Biochemist: What is the target, and where is the binder modelled to sit?

Structural biologist: It is a bacterial polyketide cyclase. The site combines strands, their neighbouring loops and one face of a helix, with both nonpolar and charged side chains.

Biochemist: The target sequence is: MNSKTLTVSIKASPKKVFEFASKPENMPKWAQAFCKSIKMDGNAWRIETPMGPAKVRFVTDAKNGVLDHYVEVAPGVTVYVPMRVVANGKDSEVIFTLFQLPSMADDKFAEDIHMVEQDLSTLKKCCEG

The starting minibinder, 63 residues long, is: KKLKVFIMFLYGFHEFFKQQGKAKYTLEEIPNMSDEELEELMKEYRKLAKEREERRKREKENQ

This is the structural model for those sequences.
């Protein structure tokens, strides 16, 4: 499966970055192309996207900086989104991998990559402010 | 202004409906669609998915 791994350097401690990014309530503050709002609905997190609702499952690990999530993009169709925060001296690097669905055209995948780049830039601003 | 949607959602719904013979567009047509056409297709797929779930519930109750 084709993939693209994106990074952003953040002038804030890994602990600060992880504490901000690991809170589902903060997702609308930085992942703005993806998440307009989020709430717990039963045993699952539900987001409102610009094009309708989606379910998200978070898999986090503070010790290892793991910020993974799984996005249900359609009924029974789930995309894995591995995300990490790692140390860069006193500062942080955030690592985000986006997987291309097998049938997705390369130029359409590039559009999704661009939106993630913008959201990671917003995450940087949120953590550094 | 253009509305942007993560294309992965559209391809997810396309795969969901392709298995049911209800995909509205071929994968070859999608790269040539405008942002407005993609938005409308996504709205239609979500509507059809909701109607499909309601029909499936009714059919299960009758079996």
């Amino acid at each position: 499966m084709n993939s693209k791994t994106l990074t952003v350097s953040i002038k804030a401690s890994p602990k600060k970055v992880f504490e901000f990014a690991s809170k589902p309530e903060n997702m609308p503050k930085w992942a703005q192309a993806f998440c307009k709002s989020i709430k717990m609905d039963g045993n699952a997190w539900r987001i409102e996207t610009p094009m309708g609702p989606a379910k998200v499952r978070f898999v986090t690990d503070a010790k290892n900086g793991v910020l993974d999530h799984y996005v249900e993009v359609a009924p029974g169709v789930t995309v894995y989104v591995p995300m990490r925060v790692v140390a860069n001296g006193k500062d942080s690097e955030v690592i985000f991998t986006l997987f291309q669905l097998p049938s997705m055209a390369d130029d359409k995948f590039a559009e999704d990559i661009h939106m993630v780049e913008q959201d990671l830039s917003t995450l940087k601003k949120c953590c550094e402010g | 202004k253009k509305l942007k949607v993560f294309i992965m959602f559209l391809y997810g719904f396309h795969e969901f409906f392709k298995q049911q013979g209800k995909a509205k567009y071929t994968l070859e047509e999608i790269p040539n669609m405008s942002d407005e056409e993609l938005e409308e297709l996504m709205k239609e797929y979500r509507k059809l998915a909701k109607e499909r779930e309601e029909r499936r519930k009714r059919e299960k109750e009758n079996q």

Structural biologist: All structures and outcomes here are computational predictions, and none has been measured. Each trial is compared with the parent, the best design so far.

Biochemist: How does Lys4Thr fare?

Structural biologist: It ranks about the same, so the start remains the parent. The binder's Thr4, in a loop, only grazes the target's Pro50. The start has no reliable placement on the target, leaving no earlier contacts to compare.

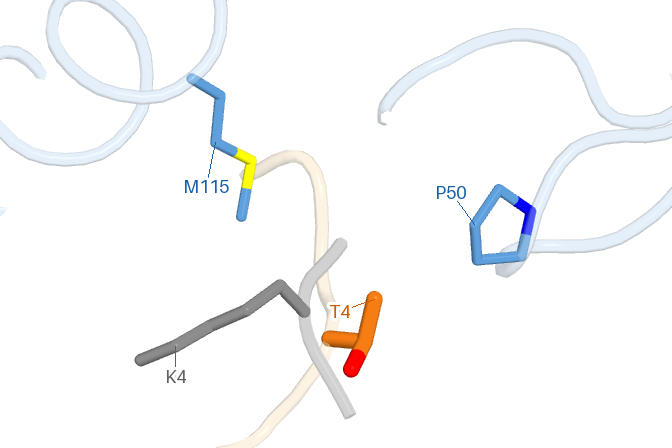
Lys4Thr near target Pro50 and Met115, with the old side chain gray, the new one orange and target residues blue. Throughout, dashed lines are the polar contacts of just the one model drawn; the text counts only contacts that most of the models share.

Biochemist: What about Pro31Gln, in the binder's second helix?

Structural biologist: That ranks better and becomes the parent. The binder now has a defined pose, with Gln31 against the target's Ala105. Proline lacks a backbone amide hydrogen, so replacing it may also steady the helix.

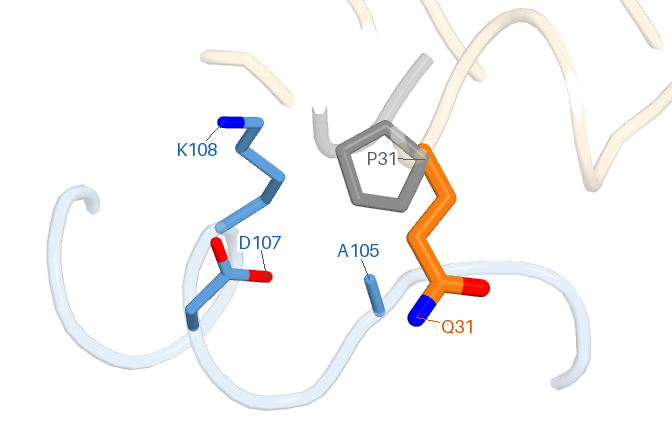
Pro31Gln beside target Ala105, Asp107 and Lys108.

Biochemist: And Phe6Ile, in the loop before the first helix?

Structural biologist: It ranks worse, so Phe6 stays. The ring lies against target Ala33, Phe34, Asp112, Met115 and Val116, whereas isoleucine reaches only Ala33 and Asp112. Binder Met8 and Leu38 also lose contacts. The smaller side chain probably cannot span this largely nonpolar patch.

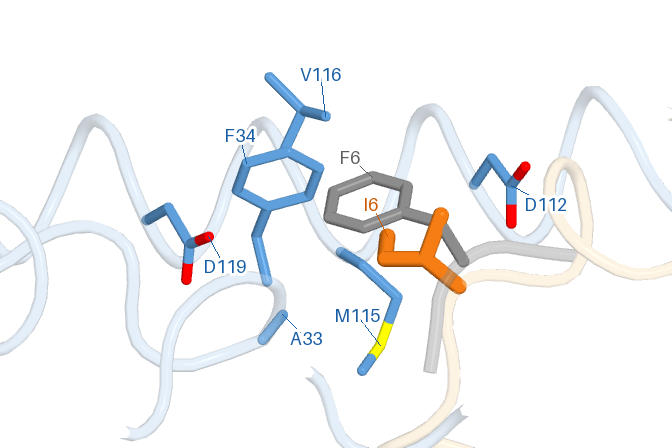
Phe6Ile among target Ala33, Phe34, Asp112, Met115 and Val116.

Biochemist: What does Phe13Ile + Arg46Leu do?

Structural biologist: The pair ranks worse and is dropped, its placement now uncertain. In the parent, Phe13 on the first helix touches target Ala74 and Pro75, while Arg46 on the third hydrogen-bonds to the target's Met51 backbone. Leucine cannot make that bond, but either substitution could be responsible.

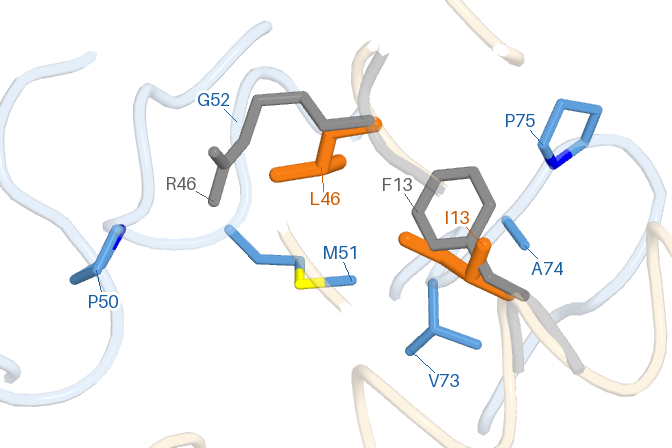
Phe13Ile + Arg46Leu laid onto the parent's pose, near target Met51, Gly52, Ala74 and Pro75.

Biochemist: How about Met8Leu, in the first helix?

Structural biologist: The ranking is essentially unchanged, and Met8 is kept. Both residues touch target Val73 and make a backbone hydrogen bond to Asp112. Leucine trades the target's Met104 for Val79 and Leu101, apparently an even exchange of nonpolar contacts.

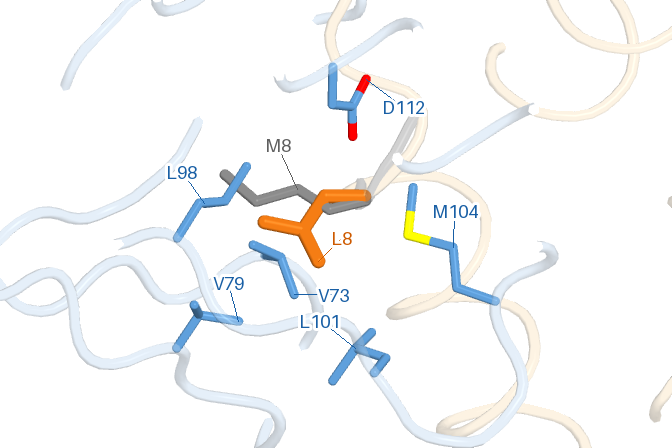
Met8Leu among target Val73, Val79, Leu101, Met104 and Asp112.

Biochemist: And Tyr11Ala + Leu27Arg?

Structural biologist: Together they rank worse, and neither is kept. Tyr11, in the first helix, meets target Ser103, Met104 and Lys108, while alanine touches only Leu101. Arg27, in the second, retains leucine's contact with target Ser103 and adds a hydrogen bond to the Pro102 backbone. Losing the ring may outweigh that gain, though the trial doesn't separate them.

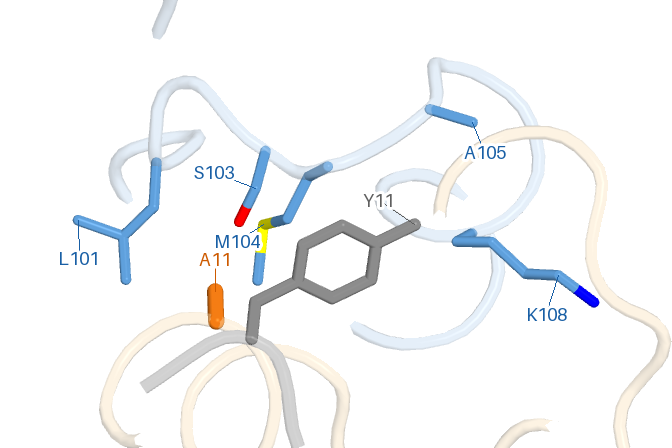
Tyr11Ala near target Leu101, Ser103, Met104 and Lys108.

Biochemist: What happens with Phe13Met + Gln31Glu?

Structural biologist: This ranks better, and both carry forward. Binder residue 13 switches from target Ala74 and Pro75 to Met51. Where Gln31 simply touches target Ala105, Glu31 hydrogen-bonds to its backbone and rests against Met104 and Lys108. A negative charge plausibly suits that lysine's surroundings, but neither substitution can take the credit alone.

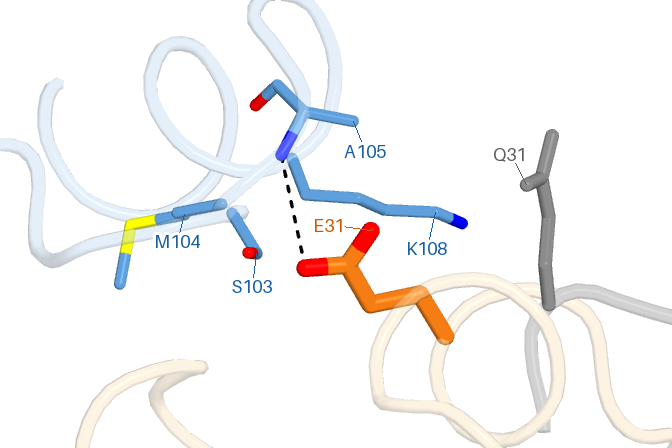
Gln31Glu near target Met104, Ala105 and Lys108, with the old binder laid onto the new pose.

Biochemist: How does Phe9Tyr compare?

Structural biologist: It ranks level with the parent, so Phe9 stays. From the first helix, either ring contacts target Phe34, Thr49, Met51 and Val73. Tyrosine gains a hydrogen bond to the Phe34 backbone but loses the target's Val71, with no evident net benefit.

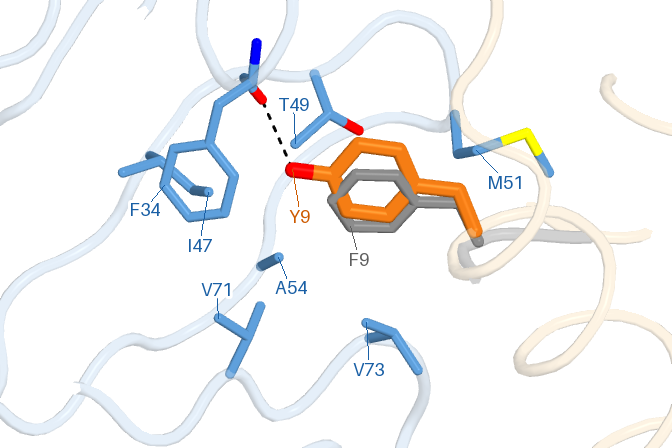
Phe9Tyr among target Phe34, Thr49, Met51, Val71 and Val73.

Biochemist: What about Ile7Gly + Arg52Val?

Structural biologist: That ranks far better and is the new parent. At the start of the first helix, Gly7 gives up isoleucine's packing against target Met104, Lys108 and Asp112 but keeps the backbone hydrogen bond to Asp112. In the third helix, Val52 doesn't steadily hold arginine's contact with target Pro75.

Elsewhere, binder Val5 gains a backbone hydrogen bond to target Lys108, and binder Phe16 reaches Ala74. Glycine may let the backbone settle closer to the target helix, although its effect isn't isolated.

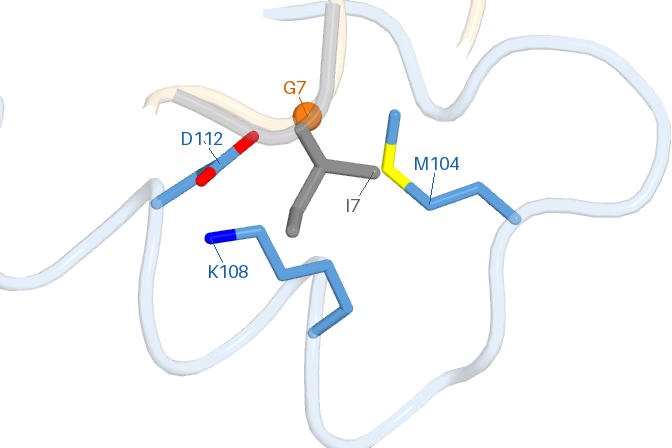
Ile7Gly facing target Met104, Lys108 and Asp112.

Biochemist: And Gly7Ser + Phe16Leu?

Structural biologist: The rank hardly moves, and the parent stands. Ser7 adds a hydrogen bond to target Asp112 and touches Met104 and Lys108. Further along the first helix, Leu16 keeps the ring's contact with target Pro75 but loses Ala74. The substitutions could be neutral or could cancel.

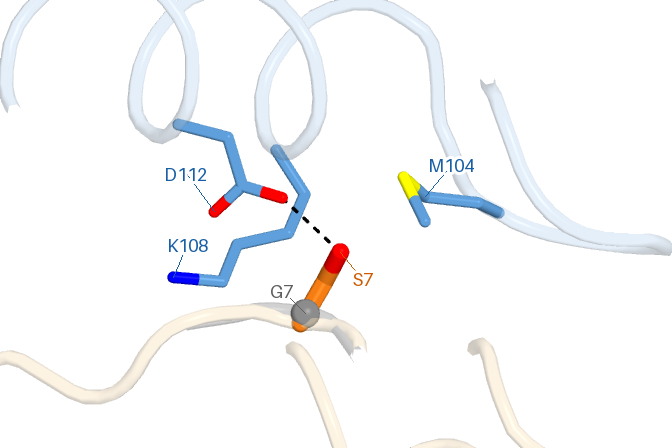
Gly7Ser beside target Met104, Lys108 and Asp112.

Biochemist: What does Phe16Ile give?

Structural biologist: It ranks better and carries forward. Isoleucine touches target Ala74 and Pro75, just as phenylalanine does. Binder Leu27 gains target Met104, while binder Tyr45 loses Pro75. These contacts don't clearly explain the improvement.

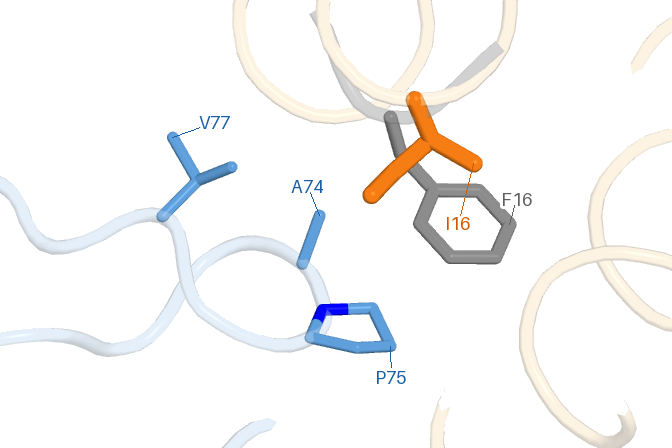
Phe16Ile near target Ala74, Pro75 and Val77.

Biochemist: How does Gly7Ser fare alone, on this parent?

Structural biologist: It ranks worse, so Gly7 stays. Serine again adds its hydrogen bond to target Asp112, but binder Lys4 loses a salt bridge to target Glu111, and binder Leu27 and Glu31 lose target Met104. Even a small side chain may crowd this spot. Leu16 might offset that cost in the paired trial, though the parents differ.

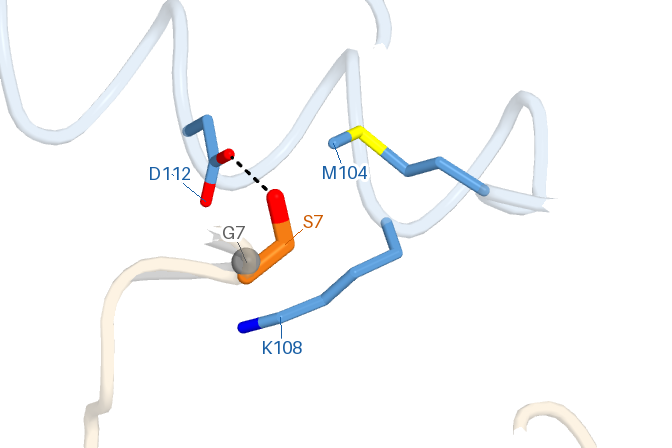
Gly7Ser facing target Met104, Lys108 and Asp112.

Biochemist: And Glu31Tyr?

Structural biologist: That ranks worse and is set aside. Tyrosine still touches target Lys108 but loses Met104 and the hydrogen bond to the Ala105 backbone. The binder's Lys4 salt bridge also disappears. A bulky, neutral ring seems to fit less well here than glutamate.

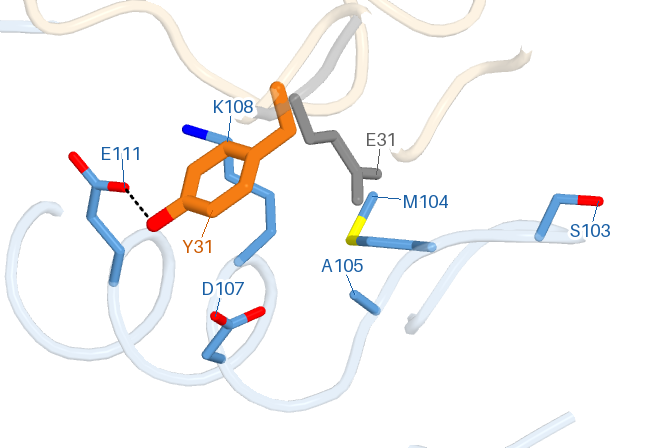
Glu31Tyr near target Met104, Ala105, Lys108 and Glu111.

Biochemist: What about Val5Glu?

Structural biologist: It ranks far worse, with no dependable pose, and is rejected. In the binder's opening loop, Val5 nestles against target Pro50 and Met51. A carboxylate there would probably shed water without finding a compensating partner.

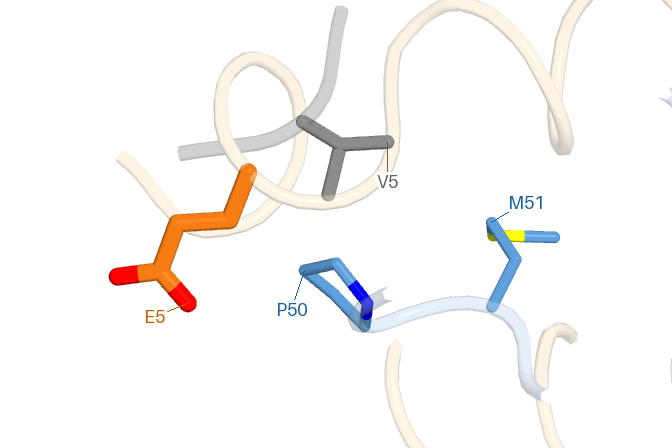
Val5Glu laid onto the parent's pose, beside target Pro50 and Met51.

Biochemist: How does Gly12Trp + Arg46Leu do?

Structural biologist: The pair ranks far worse, cannot be placed reliably and is dropped. In the parent, Gly12 on the first helix skims target Val73, Ala74 and Val77, and Arg46 only brushes target Pro50, Met51 and Gly52. Tryptophan probably lacks room, but both variants carrying Arg46Leu lose their pose, so it may contribute.

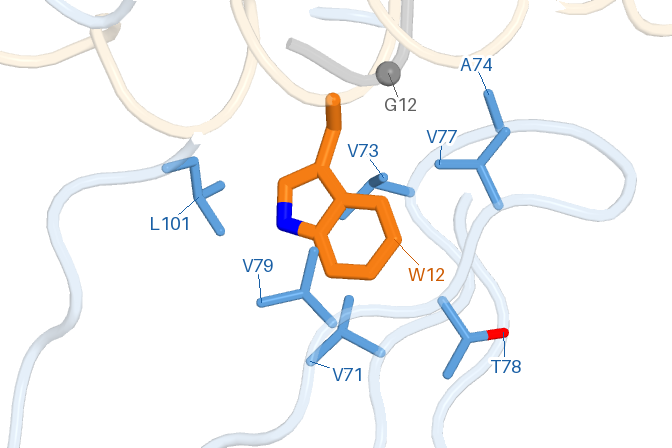
Gly12Trp laid onto the parent's pose, near target Val73, Ala74 and Val77.

Biochemist: And Met8Trp + Gln19Val?

Structural biologist: This ranks far worse, without a settled pose, so the parent stays. Both sit in the first helix, where Met8 tucks against target Val71, Val73 and Val79, and Gln19 scarcely reaches Val77. Since leucine is tolerated at binder position 8, tryptophan's bulk is a likely cause, though Gln19Val isn't tested separately.

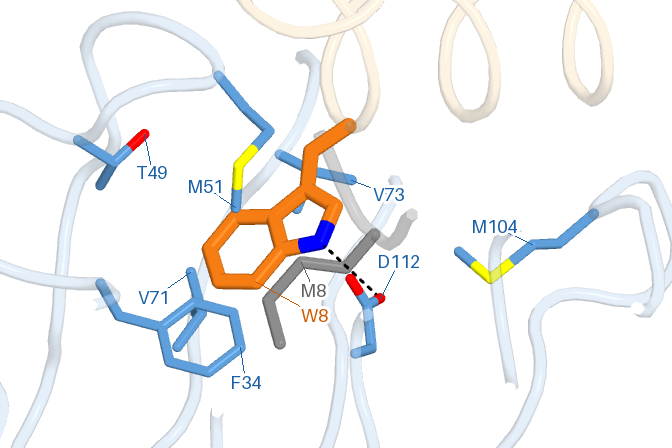
Met8Trp among target Phe34, Met51, Val71, Val73 and Met104.

Biochemist: Which design is best overall?

Structural biologist: The one carrying Ile7Gly + Phe13Met + Phe16Ile + Pro31Glu + Arg52Val, which ranks far better than the start. Its sequence is: KKLKVFGMFLYGMHEIFKQQGKAKYTLEEIENMSDEELEELMKEYRKLAKEVEERRKREKENQ

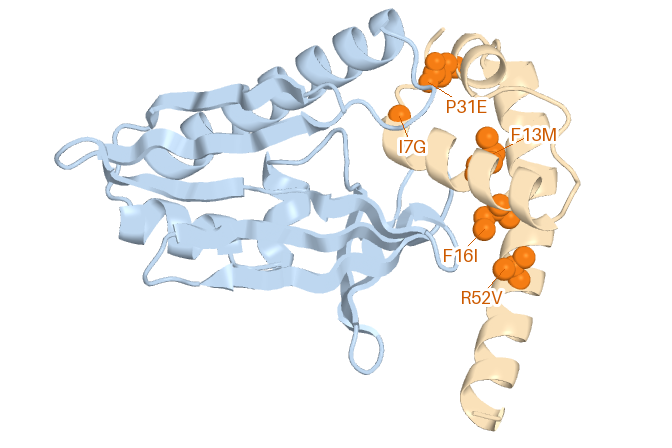
The final complex, with the target pale blue, the binder pale orange and side chains that differ from the start as orange spheres.

Biochemist: So what does this target want from a binder?

Structural biologist: The predictions favor a nonpolar core on the binder's opening loop and first helix. That means valine at position 5 against target Pro50 and Met51, phenylalanine at 6 reaching Met115 and Val116, methionine or leucine at 8 on the strand valines, and phenylalanine or tyrosine at 9 by Phe34. They prefer glycine at binder position 7 and isoleucine at 16, while support for Tyr11 and Met13 comes only from paired substitutions.

Around that core, binder Glu31 hydrogen-bonds to the target's Ala105 backbone, and the third helix covers target Pro75. Binder Lys4, Glu53 and Arg56 form modelled salt bridges with target Glu111, Lys55 and Glu72, respectively, though their individual value is unproven.

In the binder, the predictions disfavor a negative charge at 5, isoleucine at 6, serine at 7, and proline or tyrosine at 31. With less certainty, they argue against tryptophan at 8 or 12 and leucine at 46.